The surface covered by this nanobody was a patch of strands, loops and helical segments, rich in acidic side chains and dotted with aromatic ones, on a DUF6907 domain-containing protein from Streptomyces. Every structure and every verdict on binding here came from computation, with nothing measured in an experiment.

The target, possibly one domain of the full protein: MSDRTDVRREDARITNPSAVSSAKLRAALSGIPQQPTTEKADRSGKVTVSVRGQAVIVDCPAWCVLPHSENYMFLEDVSHQGEEIALAAPEFNGVFDVMVTSLRQWPFCNDEDRGAPYLGFDATGEGDVANLQGPAALAFIDQATTHLAKMRAQVQQLIEAQQS

The starting nanobody: QVQLQESGGGLVQAGGSLRLSCAASGSTSFIIITGWYRQAPGKQRELLASIRNSGRTNYADSVKDRFTISRDNAKNTVYLQINSLKPEDTAVYYCNSKYDSSRPGRGAYWGQGTQVTVSS

Predicted structure:
């Protein structure tokens, strides 16, 4: 059985971005009823979320598939996530999702890397997500494409060896 | 601060079932994936099942016909339903949640474990 050897890790602190101004919060409380959890955002590109029990209307990009049904503690905790795609890869004890990607955004976070949409990339499928801007994501994809071509050449060598 | 608490373990006869719970306290909006693991005496800890915040699931071959992972977002709880239990399923069962690593203080959290003992 092949597992990662470091299975215990604990992070002792959690930090949140600065609170959003009350004017922004009041504007967002215009009161559109929340849609059912299985539906996309409405055609206006808006969705109702709950922040500390208060209905807040926020923009929701067309690619977001989150139901937005949870009750957030802060506006900065609101996020958007697109459909995840994954590669099913063989491992010693099964087939597991790897190279899991989705579009992501934290529109109210003061973090410059997450305020606009980015690609979340989870290479191992184990939850260690890299946040990639478009150019970096494409650069990695180009590198991975080259690597796969090399792997194909190795398999061709194996096939040839098996035929001789 | 996030803490995970497992529950639902115990002594059960072969062929029986248990539902293990992994309850998260604190903010859960940043969870990426939660996994259930087990460790039998003298063995390494092994991944059994995982569920991502998207709902995507993975199962080890050894358990995929008998175990089911699920999540209740309202309760911030991930469950592992373990059916058709065999003596070889005897182990300490752990949950682990990984959080968005792009925030300071985020990372992986383990529960303390819950014992499952299956008698023949």
């Amino acid at each position: 059985m092949s597992d990662r050897t470091d299975v215990r890790r604990e992070d002792a602190r959690i930090t949140n971005p600065s609170a959003v101004s009350s004017a922004k919060l009041r504007a967002a409380l215009s009161g559109i009823p929340q849609q059912p959890t299985t539906e996309k955002a409405d055609r206006s590109g808006k969705v109702t979320v709950s922040v500390r029990g208060q209905a807040v209307i926020v923009d929701c990009p067309a690619w977001c598939v989150l139901p937005h049904s949870e009750n957030y503690m802060f506006l900065e905790d609101v996020s958007h996530q697109g459909e995840e795609i994954a590669l099913a890869a063989p491992e010693f004890n099964g087939v597991f999702d790897v190279m899991v990607t989705s579009l992501r955004q934290w529109p109210f976070c003061n973090d410059e890397d997450r305020g606009a949409p980015y690609l979340g990339f989870d290479a191992t499928g184990e939850g260690d997500v890299a946040n990639l801007q478009g150019p970096a994501a494409l650069a990695f994809i180009d590198q991975a494409t080259t690597h796969l071509a090399k792997m194909r050449a190795q398999v061709q060598q194996l096939i040839e060896a098996q035929q001789s | 601060q996030v803490q995970l608490q497992e529950s639902g373990g115990g002594l059960v006869q072969a062929g029986g079932s248990l539902r293990l719970s992994c309850a998260a306290s604190g903010s859960t909006s940043f969870i990426i994936i939660t996994g259930w693991y087990r460790q039998a005496p003298g063995k390494q800890r092994e991944l059994l099942a995982s569920i991502r915040n998207s709902g995507r699931t993975n199962y080890a071959d050894s358990v995929k016909d008998r175990f089911t992972i699920s999540r209740d977002n309202a309760k911030n709880t991930v469950y592992l339903q373990i059916n058709s239990l065999k003596p070889e399923d005897t182990a300490v069962y752990y949950c682990n949640s990984k959080y968005d690593s792009s925030r300071p203080g985020r990372g992986a959290y383990w529960g303390q474990g819950t014992q499952v003992t299956v008698s023949s």

Residues are numbered sequentially along each chain, without an antibody numbering scheme. At the start, the binder's CDR1 lay against the target's Y72, D77 and W106, CDR2 reached E84, F96 and D97, and CDR3 met R114 and the loop from E126 to V129. Each variant was made from the best design so far, called the reference, and compared with it. Swaps always name binder residues.

The first variant was R52G+R103D. In CDR2, R52 had formed salt bridges with the target's E84 and D122, packed against V100 and hydrogen-bonded to the G125 backbone. In CDR3, R103 had only grazed the target's R114. The variant was far less likely to bind, by the model, and no reliable pose emerged. Removing positive charge and adding negative charge probably suited this acidic surface poorly, though neither swap could be blamed separately.

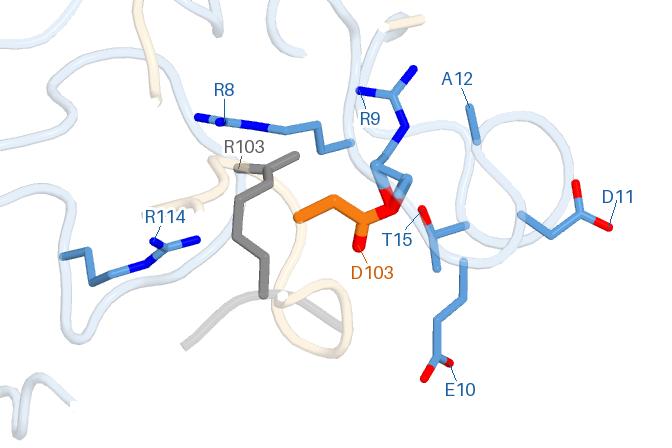
R103D near the target's R114 and R8 to A12, with the old side chain gray, the new one orange and target residues blue, as in all the close-ups. The close-ups each come from a single predicted structure, whose polar contacts are dashed; the text follows the consensus of the predictions, so the two can differ.

Y59S replaced a CDR2 tyrosine that had just brushed the target's F96. Predicted binding was about the same, so the reference stayed. Serine brushed F96 too, and a shift in pose brought the binder's I33 against the target's E126. The aromatic ring apparently contributed little.

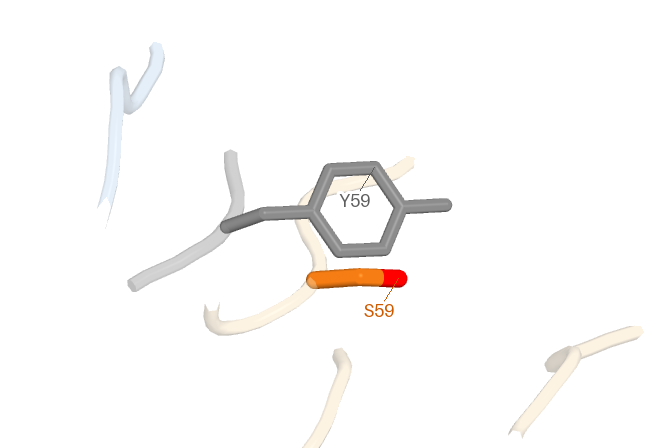
Y59S, with no target residue close enough to draw.

S29E+G105W changed a CDR1 serine that had rested on the target's Y72 and a CDR3 glycine with no steady contact. The model found this variant about as likely to bind as the reference. In a shifted pose, E29 lay against the target's L66 and E70 and hydrogen-bonded to Y72 and the H68 backbone, while W105 found no lasting partner. The binder's T28 and S101 also gained hydrogen bonds, but the added contacts brought no net benefit.

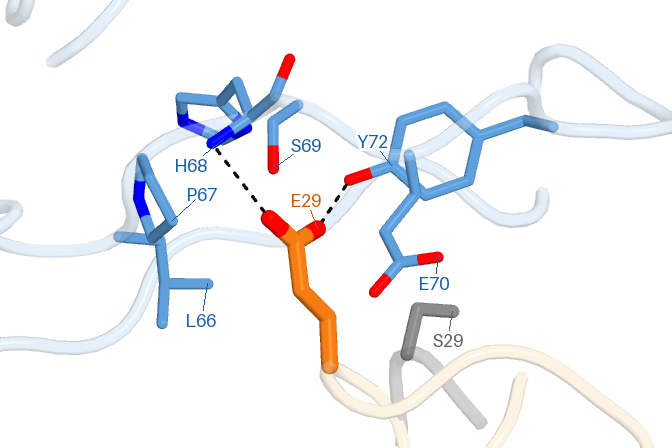
S29E beside the target's L66 to E70 and Y72, with the old binder laid onto the new pose.

In S29K+N58W, the serine on the target's Y72 was swapped along with a CDR2 asparagine that had lain against F96 and D97. There was no real change in predicted binding. K29 scarcely reached the target's E70, and W58 kept F96 but lost D97. The binder's S102 gained contacts with the target's E76 and D77 as the pose moved, so gains and losses may have cancelled.

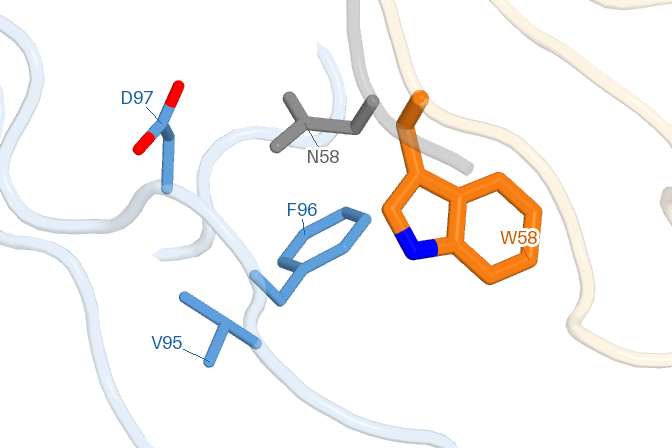
N58W beside the target's V95, F96 and D97.

G105Q altered only the CDR3 glycine that had lacked a steady partner. It left the predicted likelihood of binding essentially unchanged. The pose shifted, but glutamine made no lasting contact either, suggesting that this position had little to grip in this orientation.

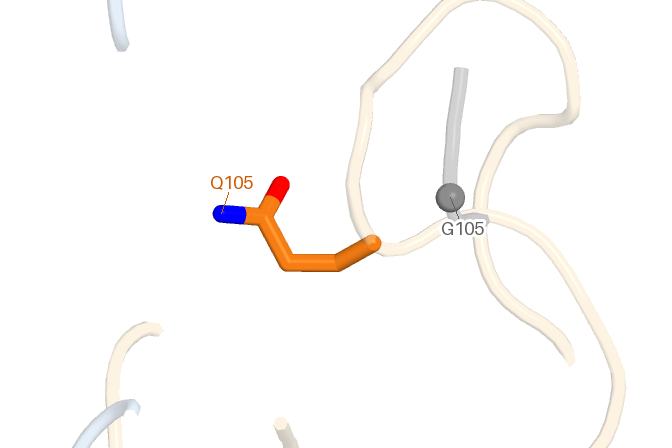
G105Q, with the old binder laid onto the new pose and no target residue near enough to draw.

S29F+D100P replaced the serine on the target's Y72 and a CDR3 aspartate that had lightly touched the target's W106 and Y118. By the model, binding became far less likely, and the binder could not be placed with confidence. Proline restricts the backbone and removes its amide hydrogen, so it may have distorted CDR3, but this pair alone could not show which swap was responsible.

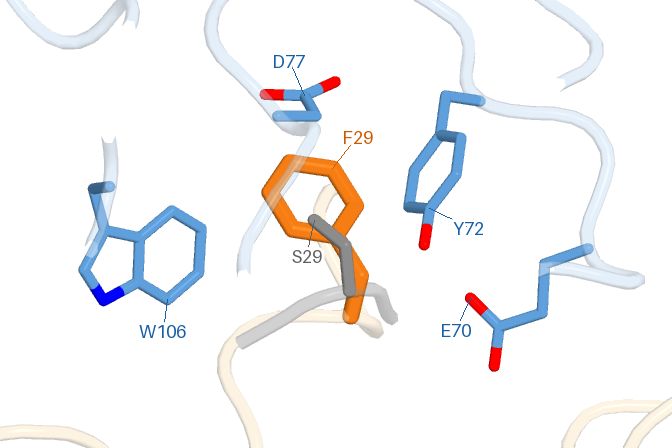
S29F with the target's E70, Y72, D77 and W106.

N58A trimmed the asparagine that had contacted the target's F96 and D97. The variant was predicted to bind about as tightly as the reference. Alanine still met F96, and the shifted pose set the binder's R56 against the target's A86 and its R103 against W106. With both alanine and tryptophan tolerated, side-chain size seemed to matter little at position 58.

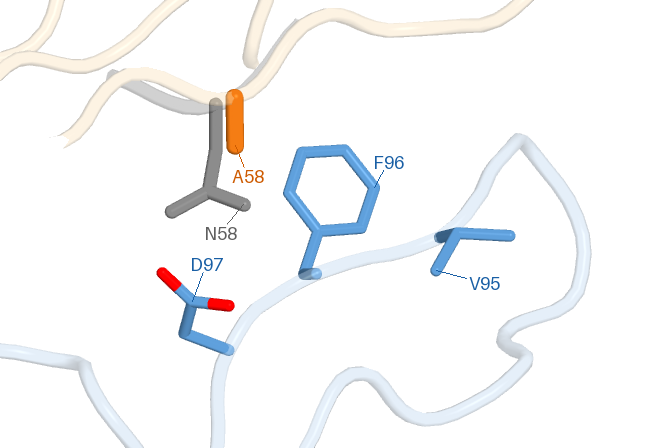
N58A next to the target's V95, F96 and D97.

G107T gave a side chain to another CDR3 glycine without a steady contact. The prediction hardly moved. Threonine stayed free of the target, and although the binder's S101 backbone gained a hydrogen bond to the target's R114 in the adjusted pose, that was evidently not enough to matter.

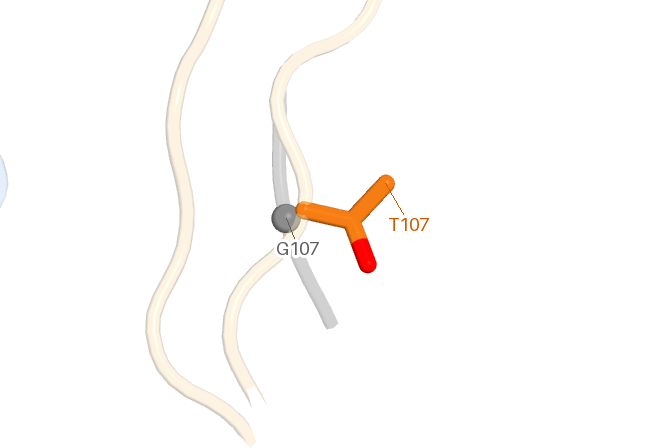
G107T, with the old binder laid onto the new pose and no target residue within drawing range.

Y109D exchanged a CDR3 tyrosine that had no consistent target contact. Binding was neither more nor less likely, by the model. Aspartate found no partner, and the pose shifted so that the binder's K98 lost its hydrogen bond to the target's E126 backbone. That bond appeared dispensable by itself.

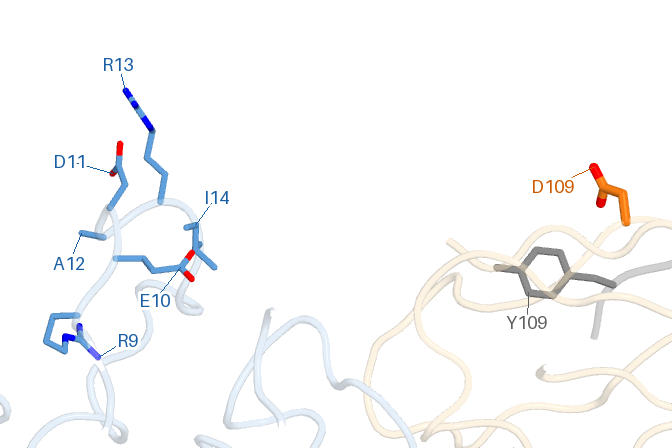
Y109D with the target's R9 to I14.

R52Y+G105R replaced the arginine that had engaged the target's E84, V100, D122 and G125, together with the unengaged glycine at 105. This variant was predicted to bind about as well as the reference, and was not kept. Its pose, however, was different: Y52 lay on the target's E126, while R105 packed against F74 and formed a salt bridge with D77. The new arginine may have compensated for the lost one by supporting another way of docking.

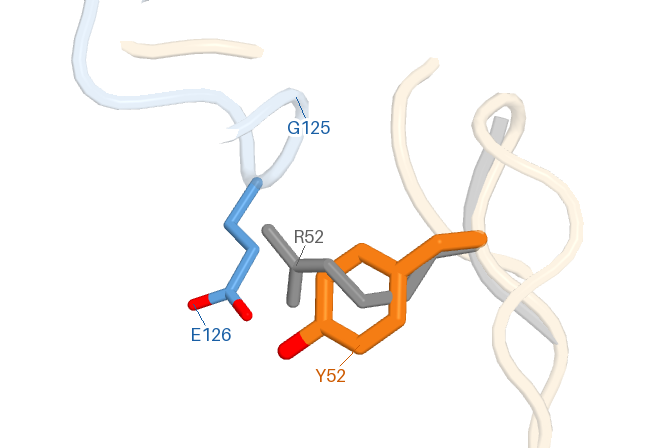
R52Y near the target's G125 and E126, with the old binder laid onto the new pose.

S54Y changed a CDR2 serine that had sat against the target's E84 and hydrogen-bonded to it. The model judged this variant far less likely to bind and gave no dependable pose. Because the swap came alone, the loss belonged to this position. A bulky ring probably could not fit where a small hydroxyl had met the carboxylate.

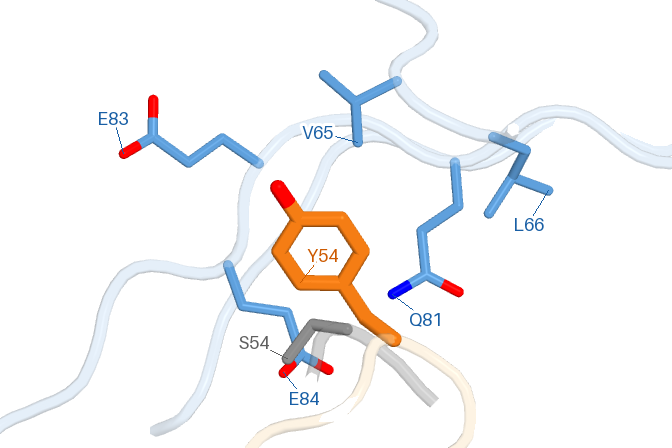
S54Y among the target's V65, L66, Q81, E83 and E84.

F30L+Y59S combined a swap of the CDR1 phenylalanine, which had packed against the target's D77 and W106, with the earlier swap of the tyrosine grazing F96. The pair was predicted to bind more tightly, and both swaps entered the new reference. L30 kept W106 but left D77, and S59 still skimmed F96. As the pose shifted, the binder's I33 met E126, its R56 hydrogen-bonded to the E84 backbone and its S101 backbone bonded to R114, while its N58 came away from D97. Since Y59S alone had been neutral, the comparison pointed to F30L, at least alongside S59. Leucine may have preserved the nonpolar contact with tryptophan while letting the loops settle closer.

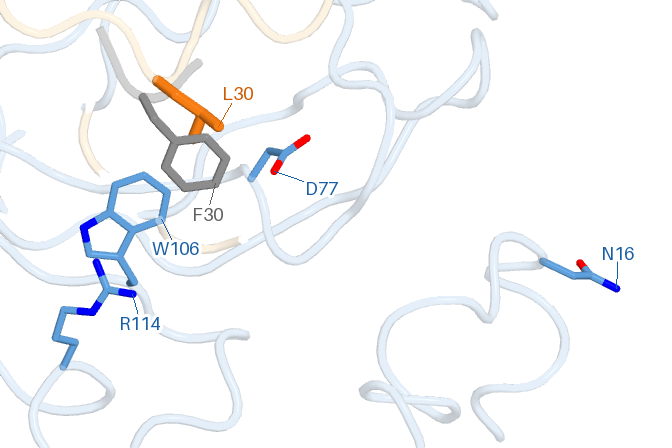
F30L with the target's N16, D77, W106 and R114.

S54T+S101V altered the serine bonded to the target's E84 and the CDR3 serine whose backbone now bonded to R114. Weaker binding was predicted, and the variant was set aside. T54 retained the E84 contacts, but V101 only grazed R114, and the binder's R56 lost its bond to the E84 backbone. Both new side chains branch close to the backbone and might have crowded their neighbours, though their effects could not be separated.

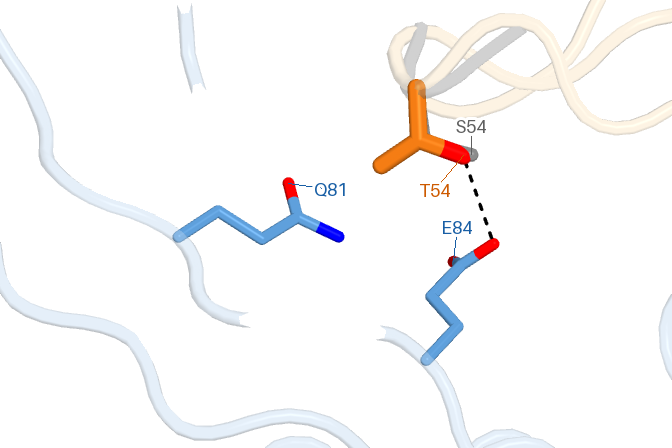
S54T beside the target's Q81 and E84, with the old binder laid onto the new pose.

P104E replaced a CDR3 proline that had made no steady contact. The variant was more likely to bind, by the model, and became the reference. Glutamate made no lasting contact itself, but the pose shifted and the neighbouring R103 formed a salt bridge with the target's D77. The benefit was probably indirect, perhaps from freeing the loop of proline's constraint.

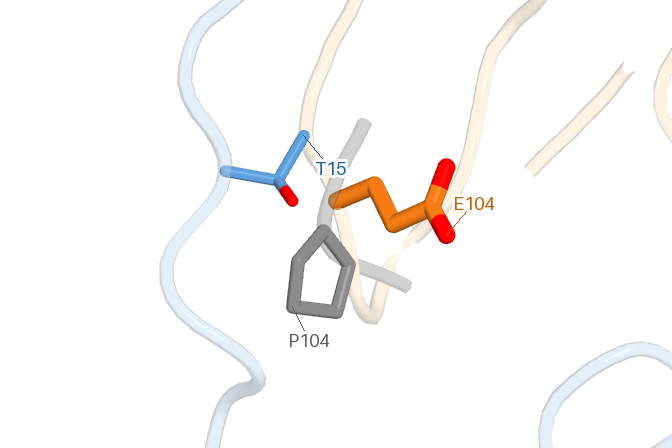
P104E near the target's T15, with the old binder laid onto the new pose.

S102Y enlarged a CDR3 serine that by then rested on the target's C109. Predicted binding stayed about level, so the serine remained. Tyrosine spread across the target's E76, W106 and C109, and the binder's I32 met G127, but the shifted pose broke the salt bridge from R103 to D77. The extra packing may simply have offset that loss.

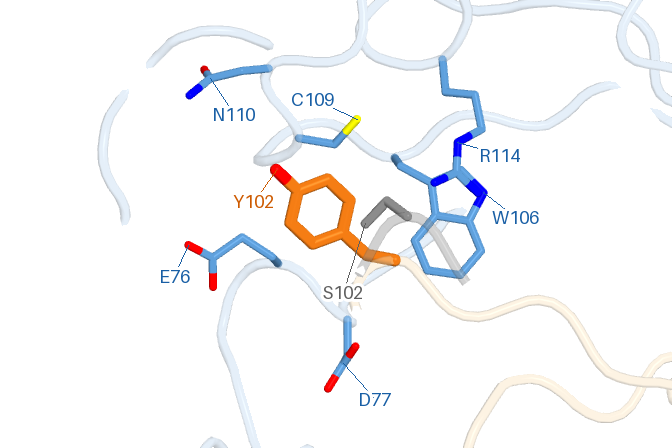
S102Y among the target's E76, D77, W106, C109, N110 and R114.

S29F, now on its own, replaced the serine that had lain on the target's Y72. The model predicted tighter binding, and the swap was kept. F29 itself only skimmed the target's E70, so its own contacts did not explain the gain. In the shifted pose, the binder's T28 packed against D77, its S102 backbone bonded to R114 and its R106 met V129, while R103 lost its salt bridge. The result cast suspicion on D100P in the earlier pair, although the reference had changed in between.

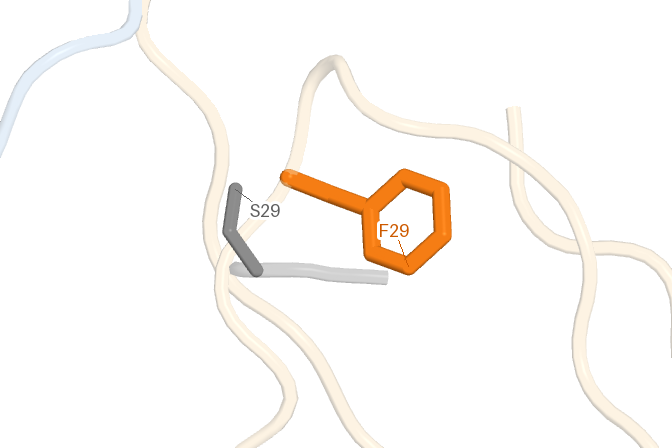
S29F, with the old binder laid onto the new pose and no target residue close enough to show.

That variant was the best overall. It carried S29F+F30L+Y59S+P104E, had a confidently modelled interface and was far more likely to bind than the starting design, by the model.

The final nanobody: QVQLQESGGGLVQAGGSLRLSCAASGSTFLIIITGWYRQAPGKQRELLASIRNSGRTNSADSVKDRFTISRDNAKNTVYLQINSLKPEDTAVYYCNSKYDSSREGRGAYWGQGTQVTVSS

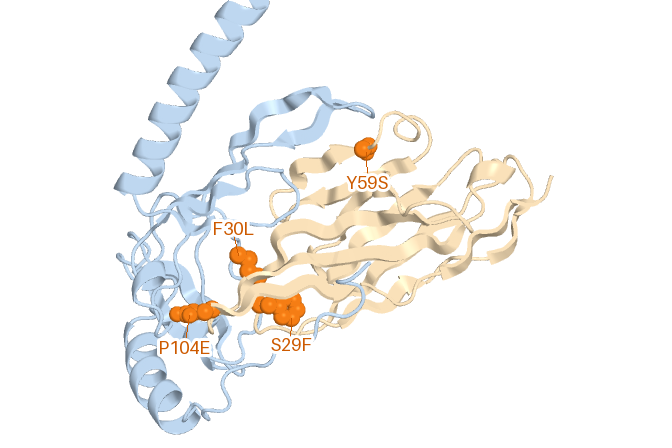
The whole final complex, with the target pale blue, the binder pale orange and the side chains that differ from the start as orange spheres.

For this target, the predictions favored positive and small polar side chains facing the acidic patch. The binder's R52 paired with the target's E84 and D122, R56 with D97, and K98 with D128, while N53 hydrogen-bonded to Q81 and S54 to E84. Nonpolar packing complemented these, with the binder's L30 on the target's W106, I32 on V129 and I33 against E126. In CDR3, the binder's D100 formed a salt bridge with the target's R114, the backbones of S101 and S102 bonded to that same arginine, and R106 reached V129 and N131. Several of these positions were never varied, so their importance rested on the modelled structure alone.

The predictions also favored phenylalanine at binder position 29 and glutamate over proline at 104, apparently through loop placement, and were tolerant of the swaps tried at 58, 59, 105, 107 and 109. They argued most directly against a bulky ring at 54. With less certainty about the individual swaps, they disfavored proline at 100, S54T together with S101V, and stripping positive charge from 52 and 103 at once.